# Designing a minibinder for UPF0102 protein Niako_0418

The target is UPF0102 protein Niako_0418.

Target sequence: MSYQHHDTGKKGEDMAVDYLQQQRFTILDRNWRYARFEVDVIASRDQVLHIIEVKTRTNLLFGYPEESVSKKKINSMIRSADAYMRKNPQWRQVQFNILSITLLKDQPPEFFFIEDVYL

Starting binder: SLEATGRQAAAIVADVFGIPYDPDRVRVELDEEEGIATLYLDEGNSMKVTVDGEKVSFDLKLAN

This is the structural model for those sequences.
């Protein structure tokens, strides 16, 4: 069954949730938004809060940014985690993660999960 | 392979955080015994990818 280009982001999110549940995560929120903060997936496993950025790609090429404000995204993830934990004070440990999903025509989905992204 | 895994992780992290990344210019140093790939990027940025079984973890060092 072929993927449609216009639904790649939503299919990527559904696939991310399925993958994470198979990895024994409990999904707490999807597309969490608070003020200016956004988190793709918030989950728990072994009493640790996990902030998970989901990247869905339909090719193997990465862009070459001319100038990057790399600390902006890093700070946004840290601030989003802080905001969530203030609203949910039972959480005392947080881990940042990236789940990359590659969707190529006529191939099964490929998952690449990076755990413990130290910023 | 360790190098392939390290390069893939670095490309993903660079894309997520908007870090300049040219796969043709990155230098990779491997420590096969420890499962560590250190990738040196443009502008003095570097990435340390640790592979332990199926777990891939990451340490990012920005020059600024």
């Amino acid at each position: 069954m072929s993927y449609q280009h216009h639904d790649t982001g939503k299919k990527g999110e559904d696939m991310a949730v399925d993958y994470l549940q198979q990895q024994r995560f409990t999904i707490l929120d999807r597309n969490w938004r608070y003020a200016r903060f956004e988190v793709d997936v918030i989950a728990s496993r072994d009493q640790v809060l996990h902030i998970i950025e989901v990247k869905t790609r339909t090719n193997l090429l990465f862009g070459y940014p001319e100038e990057s404000v790399s600390k902006k995204k890093i700070n946004s993830m840290i601030r989003s985690a802080d905001a969530y934990m203030r609203k949910n004070p039972q959480w005392r440990q947080v881990q940042f993660n990236i789940l990359s999903i590659t969707l190529l025509k006529d191939q099964p989905p490929e998952f690449f999960f990076i755990e413990d992204v130290y910023l | 392979s360790l190098e392939a895994t390290g390069r893939q992780a670095a490309a993903i992290v660079a894309d997520v955080f908007g870090i300049p990344y040219d796969p043709d210019r990155v230098r990779v140093e491997l420590d096969e015994e420890e499962g560590i790939a250190t990738l040196y990027l443009d502008e003095g940025n570097s990435m340390k990818v640790t592979v332990d079984g199926e777990k891939v973890s990451f340490d990012l060092k920005l020059a600024n």

All structures and binding outcomes here are computed predictions, and none was measured in an experiment.

## Helix 1 and the loop that follows

Q: Trial 1 makes the edit Q8P in the starting binder, the initial parent sequence. Gln8, in helix 1, rests against target Phe112. What happens?

A: Predicted binding is reduced. Pro8 still touches Phe112, so the likely cause is that proline, lacking a backbone NH, disturbs the helix.

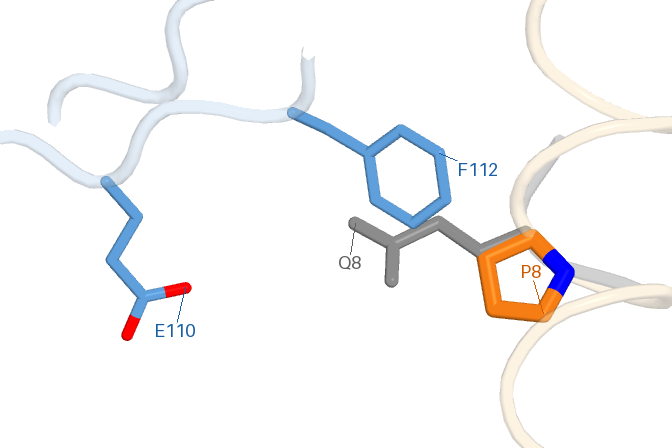
Q8P near target Glu110 and Phe112, with the old side chain gray, the new one orange and target residues blue. Only one of the repeated predictions is pictured each time, with dashes for its possible hydrogen bonds; only those that persist from model to model count as bonds in the text.

Q: Trial 2 combines I12Q and N64M. Helix residue Ile12 sits among target Phe62, Ser100, Phe112 and Ile114, while the binder's terminal Asn64 has a backbone hydrogen bond with target Lys71. How does the pair fare?

A: It is predicted to destabilize the complex greatly. Gln12 hydrogen bonds to target Arg57 and Ser100 but loses Phe62 and Ile114, and Met64 has no lasting contact. The new polar bonds probably cannot replace the lost hydrophobic packing, though this trial alone cannot separate the edits.

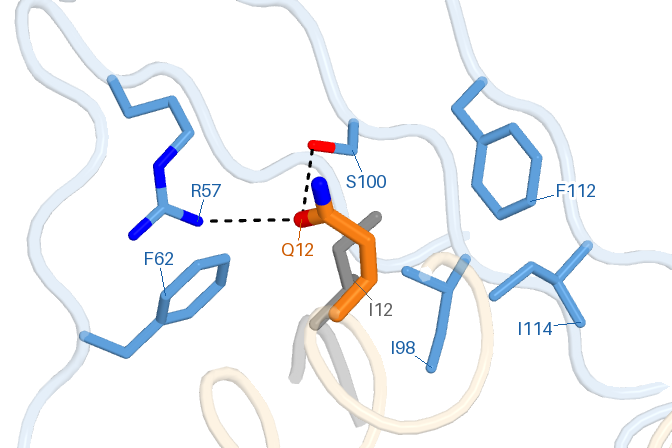
I12Q among target Arg57, Phe62, Ser100, Phe112 and Ile114.

Q: Binder loop residue Asp22 lies against target Tyr64. What does D22L do in trial 3?

A: Predicted binding is essentially unchanged, and the parent sequence stays. Leu22 keeps the Tyr64 contact and binder Pro20 joins it, suggesting that the charge is unnecessary here.

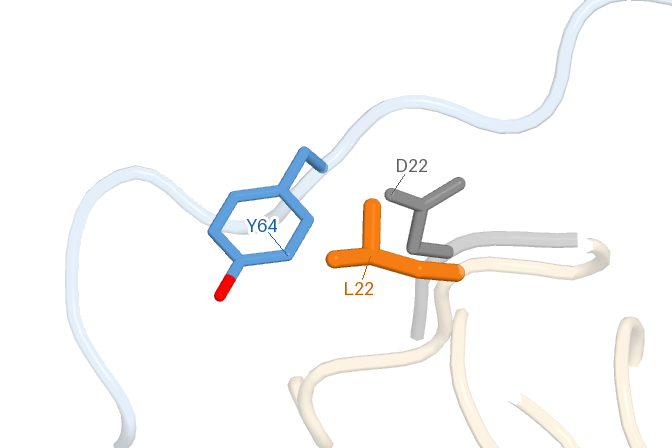
D22L beside target Tyr64.

Q: Trial 4 pairs F17Q with Y21I. Helix residue Phe17 nestles among target Lys73, Ile74, Met77, Ile98 and Leu119, and loop residue Tyr21 grazes target Tyr64. What follows?

A: Predicted binding is sharply reduced. Gln17 touches target Lys72 and hydrogen bonds to Asn75 and the Ile74 backbone, but keeps only Ile74 of its old partners. Ile21 has no stable contact. Vacating a largely hydrophobic pocket is a plausible cause, although Y21I may contribute.

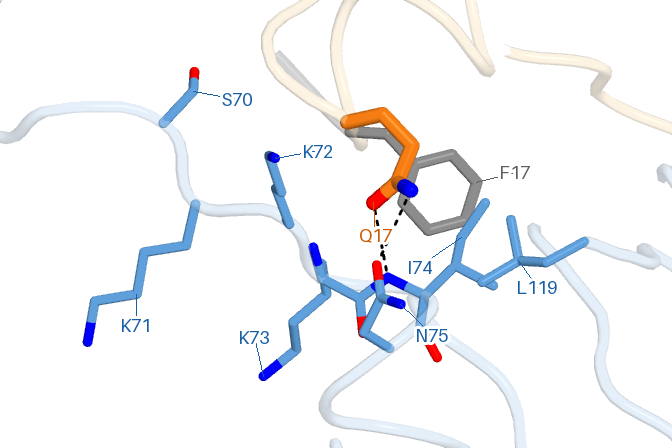
F17Q near target Lys72, Lys73, Ile74, Asn75 and Leu119.

## Strand 4 and the tail

Q: Trial 5 makes P23L and V56A. Loop residue Pro23 touches target Tyr64. Val56, in strand 4, meets target Phe112 and hydrogen bonds backbone to backbone with Glu115. What is the effect?

A: A large destabilization of the complex is predicted. Leu23 loses Tyr64, Ala56 only brushes Glu115, and binder Lys55 also loses its contact with Glu115. Alanine may be too small to anchor the strand, but the loop edit could also be responsible.

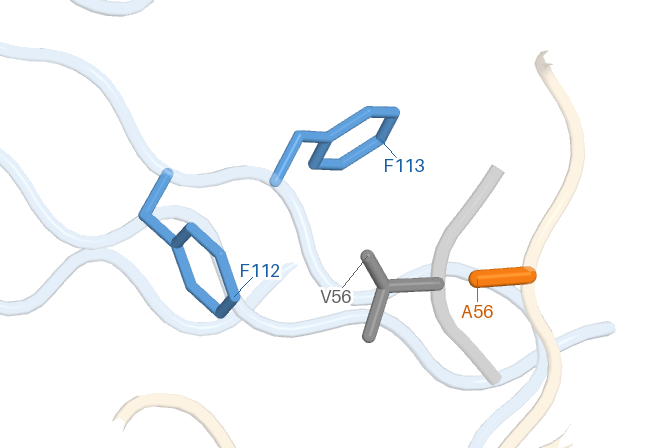
V56A near target Phe112 and Phe113.

Q: Trial 6 tests N64M alone, at the tail residue bonded to target Lys71. Does it matter?

A: Predicted binding stays about the same. The hydrogen bond disappears and so seems dispensable, which points to I12Q as the main problem in trial 2. The edit is not kept.

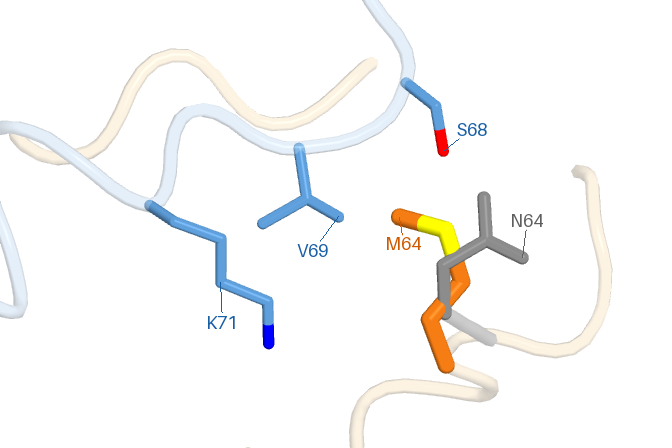
N64M near target Ser68, Val69 and Lys71.

## The contact face of helix 1

Q: Trial 7 applies F17V at the residue in the target's Ile74 pocket and N64Y at the one bonded to target Lys71. What results?

A: Predicted binding is roughly unchanged, and neither edit is retained. Val17 touches target Ser70 and Ile74, while Tyr64 skims Lys71. A smaller hydrophobic side chain apparently suffices at position 17, at least in this pairing.

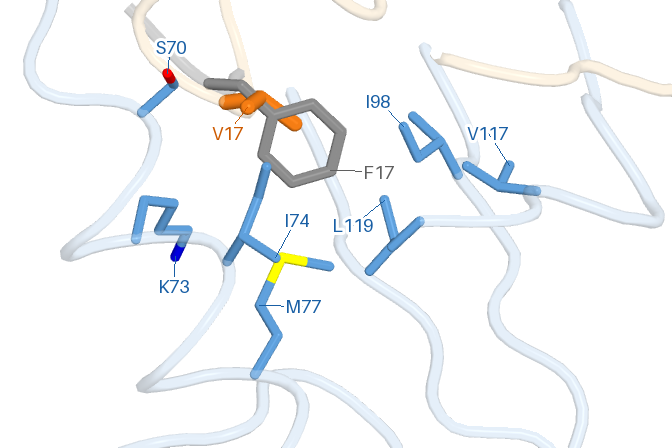
F17V among target Ser70, Lys73, Ile74, Met77, Ile98 and Leu119.

Q: In trial 8, I12F replaces the isoleucine lying against target Phe62, Ser100, Phe112 and Ile114. How does the ring fare?

A: The edit is predicted to destabilize the complex. Phe12 reaches target Arg57 but loses Ile114, as Gln12 did. This site probably selects for shape as well as hydrophobicity.

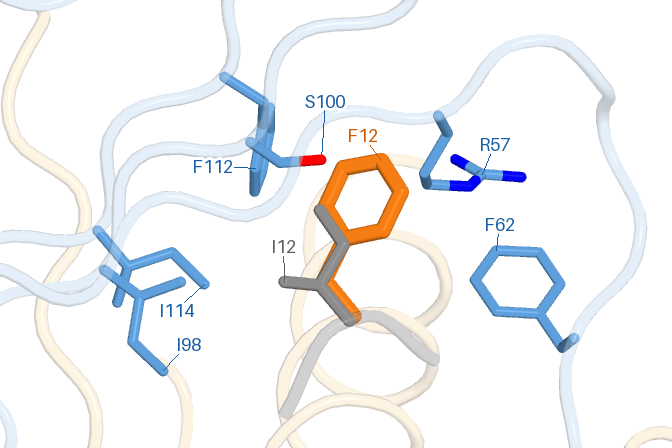
I12F among target Arg57, Phe62, Ser100, Phe112 and Ile114.

Q: Binder Ala11 touches target Phe62 from the helix. What comes of A11F in trial 9?

A: Predicted binding holds level, so the parent sequence stands. Phe11 contacts target Arg57 and Phe62, but binder Ile12 loses Phe62. The gain and loss may cancel.

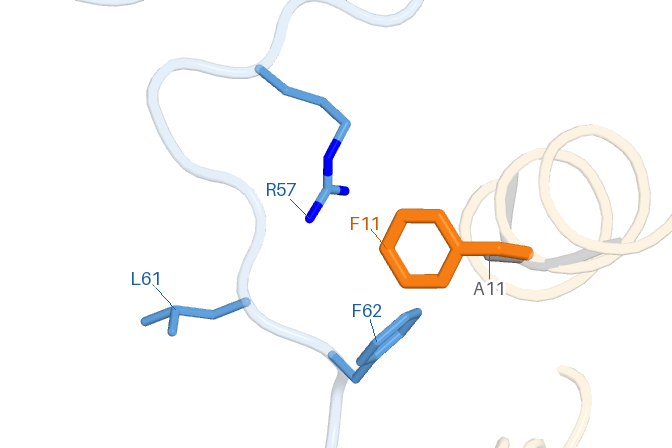
A11F beside target Arg57, Leu61 and Phe62.

## Outer loops, strand edge and helix pocket

Q: Trial 10 introduces E34R and E43T at two binder loop glutamates with no lasting target contact. What is the outcome?

A: Predicted binding is improved, and both edits enter the parent sequence. Neither new residue settles against the target, so the contacts do not explain the gain. Reduced negative charge or altered loop behavior might, and neither edit can be credited alone.

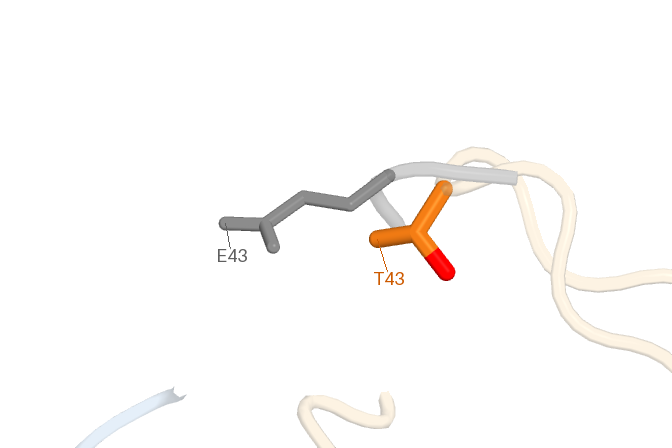
E43T, with no target residue near enough to draw.

Q: In this parent sequence, Ser57 of strand 4 lies against target Asp116. How does S57D perform in trial 11?

A: There is little change in predicted binding, and Ser57 stays. Asp57 brings a like charge close to Asp116, but water may screen the repulsion.

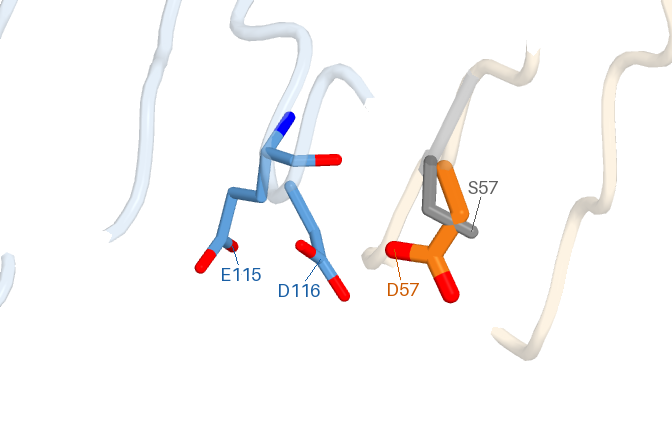
S57D beside target Glu115 and Asp116.

Q: Trial 12 combines A11W and F17T. Ala11 touches target Phe62, while Phe17 fills its pocket and now shares a backbone hydrogen bond with target Ser70. What happens?

A: Together they are predicted to destabilize the complex. Thr17 keeps only Ile74. Trp11 meets target Arg57 and Phe62, while binder Ile12 and Asp15 lose Phe62. Either a small polar residue in the pocket or crowding by tryptophan could be the cause.

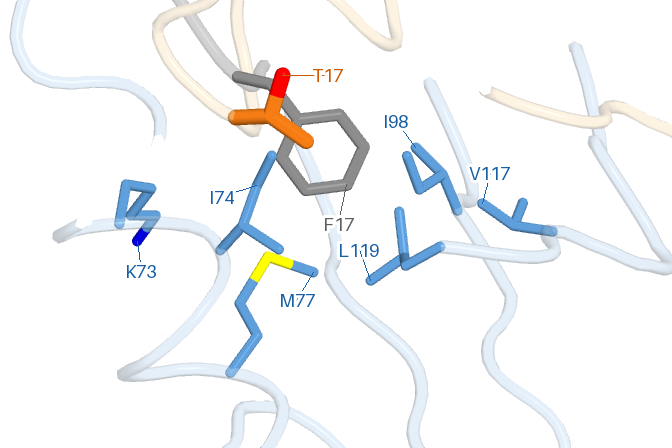
F17T among target Lys73, Ile74, Met77, Ile98 and Leu119.

## Strands 3 and 4

Q: Asp59, in binder strand 4, leans on target Tyr118. What does trial 13, D59M, bring?

A: Predicted binding is about level, and the edit is dropped. Met59 also rests on Tyr118, so this contact seems not to depend on charge.

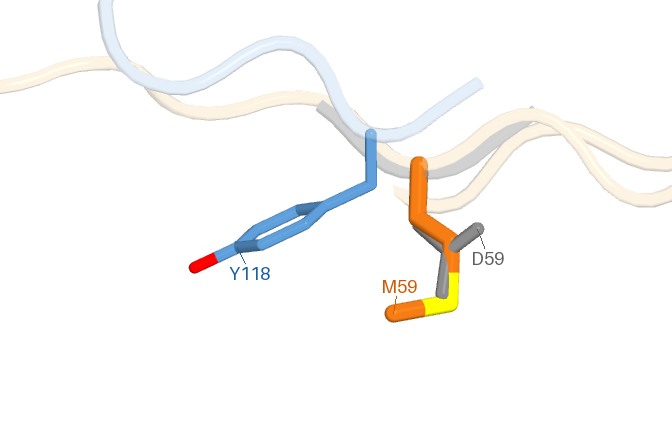
D59M beside target Tyr118.

Q: Trial 14 is F58L. Phe58, in strand 4, touches target Val117 and forms backbone hydrogen bonds with Asp116 and Tyr118. How does leucine compare?

A: It is predicted to stabilize the complex, and F58L joins the parent sequence. Leu58 keeps the backbone bonds but loses Val117, so the contacts offer no clear explanation. A smaller side chain may let the paired strands settle more comfortably.

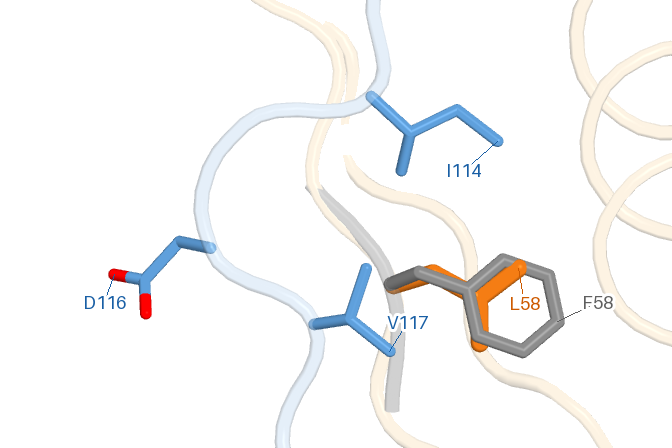
F58L near target Ile114, Asp116 and Val117.

Q: Ser46, in binder strand 3, makes no persistent target contact. What is the effect of S46V in trial 15?

A: Predicted binding hardly moves, probably because Val46 also stays off the interface. Serine is retained.

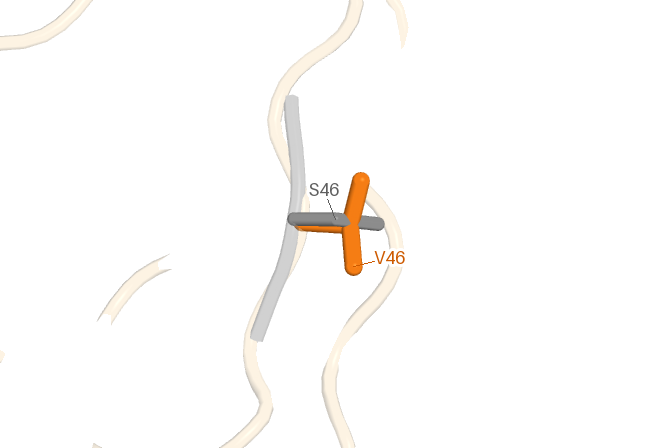
S46V, with no target residue close enough to show.

## Helix 1 along the target's aromatic residues

Q: Trial 16, A11D, places a charge at the alanine touching target Phe62. What follows?

A: Predicted binding is effectively unchanged, and Ala11 remains. Asp11 touches Phe62 and gains a backbone hydrogen bond with target Tyr64, while binder Ile12 loses Phe62. As with A11F, this may be an even exchange.

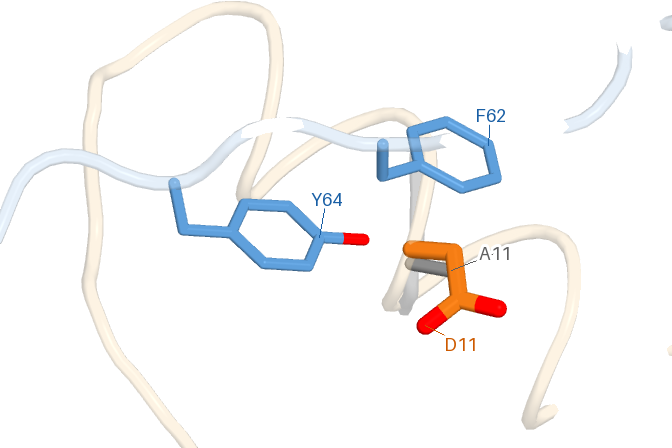
A11D beside target Phe62 and Tyr64.

Q: Trial 17 pairs Q8F, at the glutamine on target Phe112, with F17S, at the phenylalanine in the target's Ile74 pocket. What is the net effect?

A: Predicted binding is reduced. Phe8 touches target Phe62 as well as Phe112, but Ser17 only grazes target Ser70 and Lys73. The emptied pocket is the likelier cause, in line with the other polar replacements there, although Q8F is never tested alone.

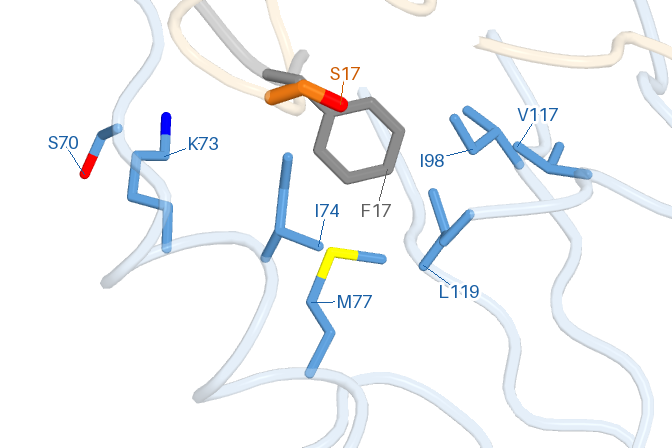
F17S among target Ser70, Lys73, Ile74, Met77, Ile98 and Leu119.

## The whole interface

The best design carries E34R, E43T and F58L, and its predicted binding is greatly improved over the start.

Final binder: SLEATGRQAAAIVADVFGIPYDPDRVRVELDEERGIATLYLDTGNSMKVTVDGEKVSLDLKLAN

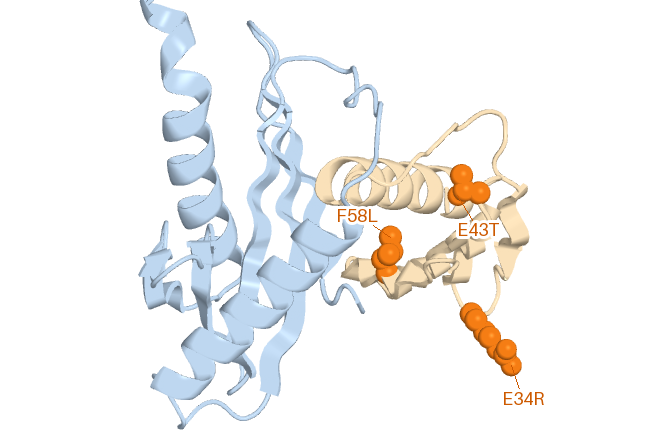
The final complex, with the target pale blue, the binder pale orange and side chains that differ from the start as orange spheres.

The predictions favor a binder that lays a hydrophobic helix face on the target and pairs a strand with its backbone. On the helix, position 12 does best with isoleucine, against target Phe62, Ser100, Phe112 and Ile114. Position 17 appears to need a hydrophobic side chain near target Ile74, either phenylalanine or valine, although every edit there comes with a second one. Binder Asp15 forms a salt bridge with target Lys55, and binder Val16 touches target Ile98, but neither is varied.

On the strand, binder positions 56, 58 and 60 hydrogen bond to the backbone of target Glu115, Asp116 and Tyr118. Leucine is favored over phenylalanine at 58, and valine is the safer choice at 56. Away from the interface, binder Arg34 and Thr43 are favored as a pair, while positions 11, 22, 46, 57, 59 and 64 tolerate the single edits tried.

The predictions argue against proline at helix position 8, glutamine or phenylalanine at 12, polar residues at 17, and P23L combined with V56A.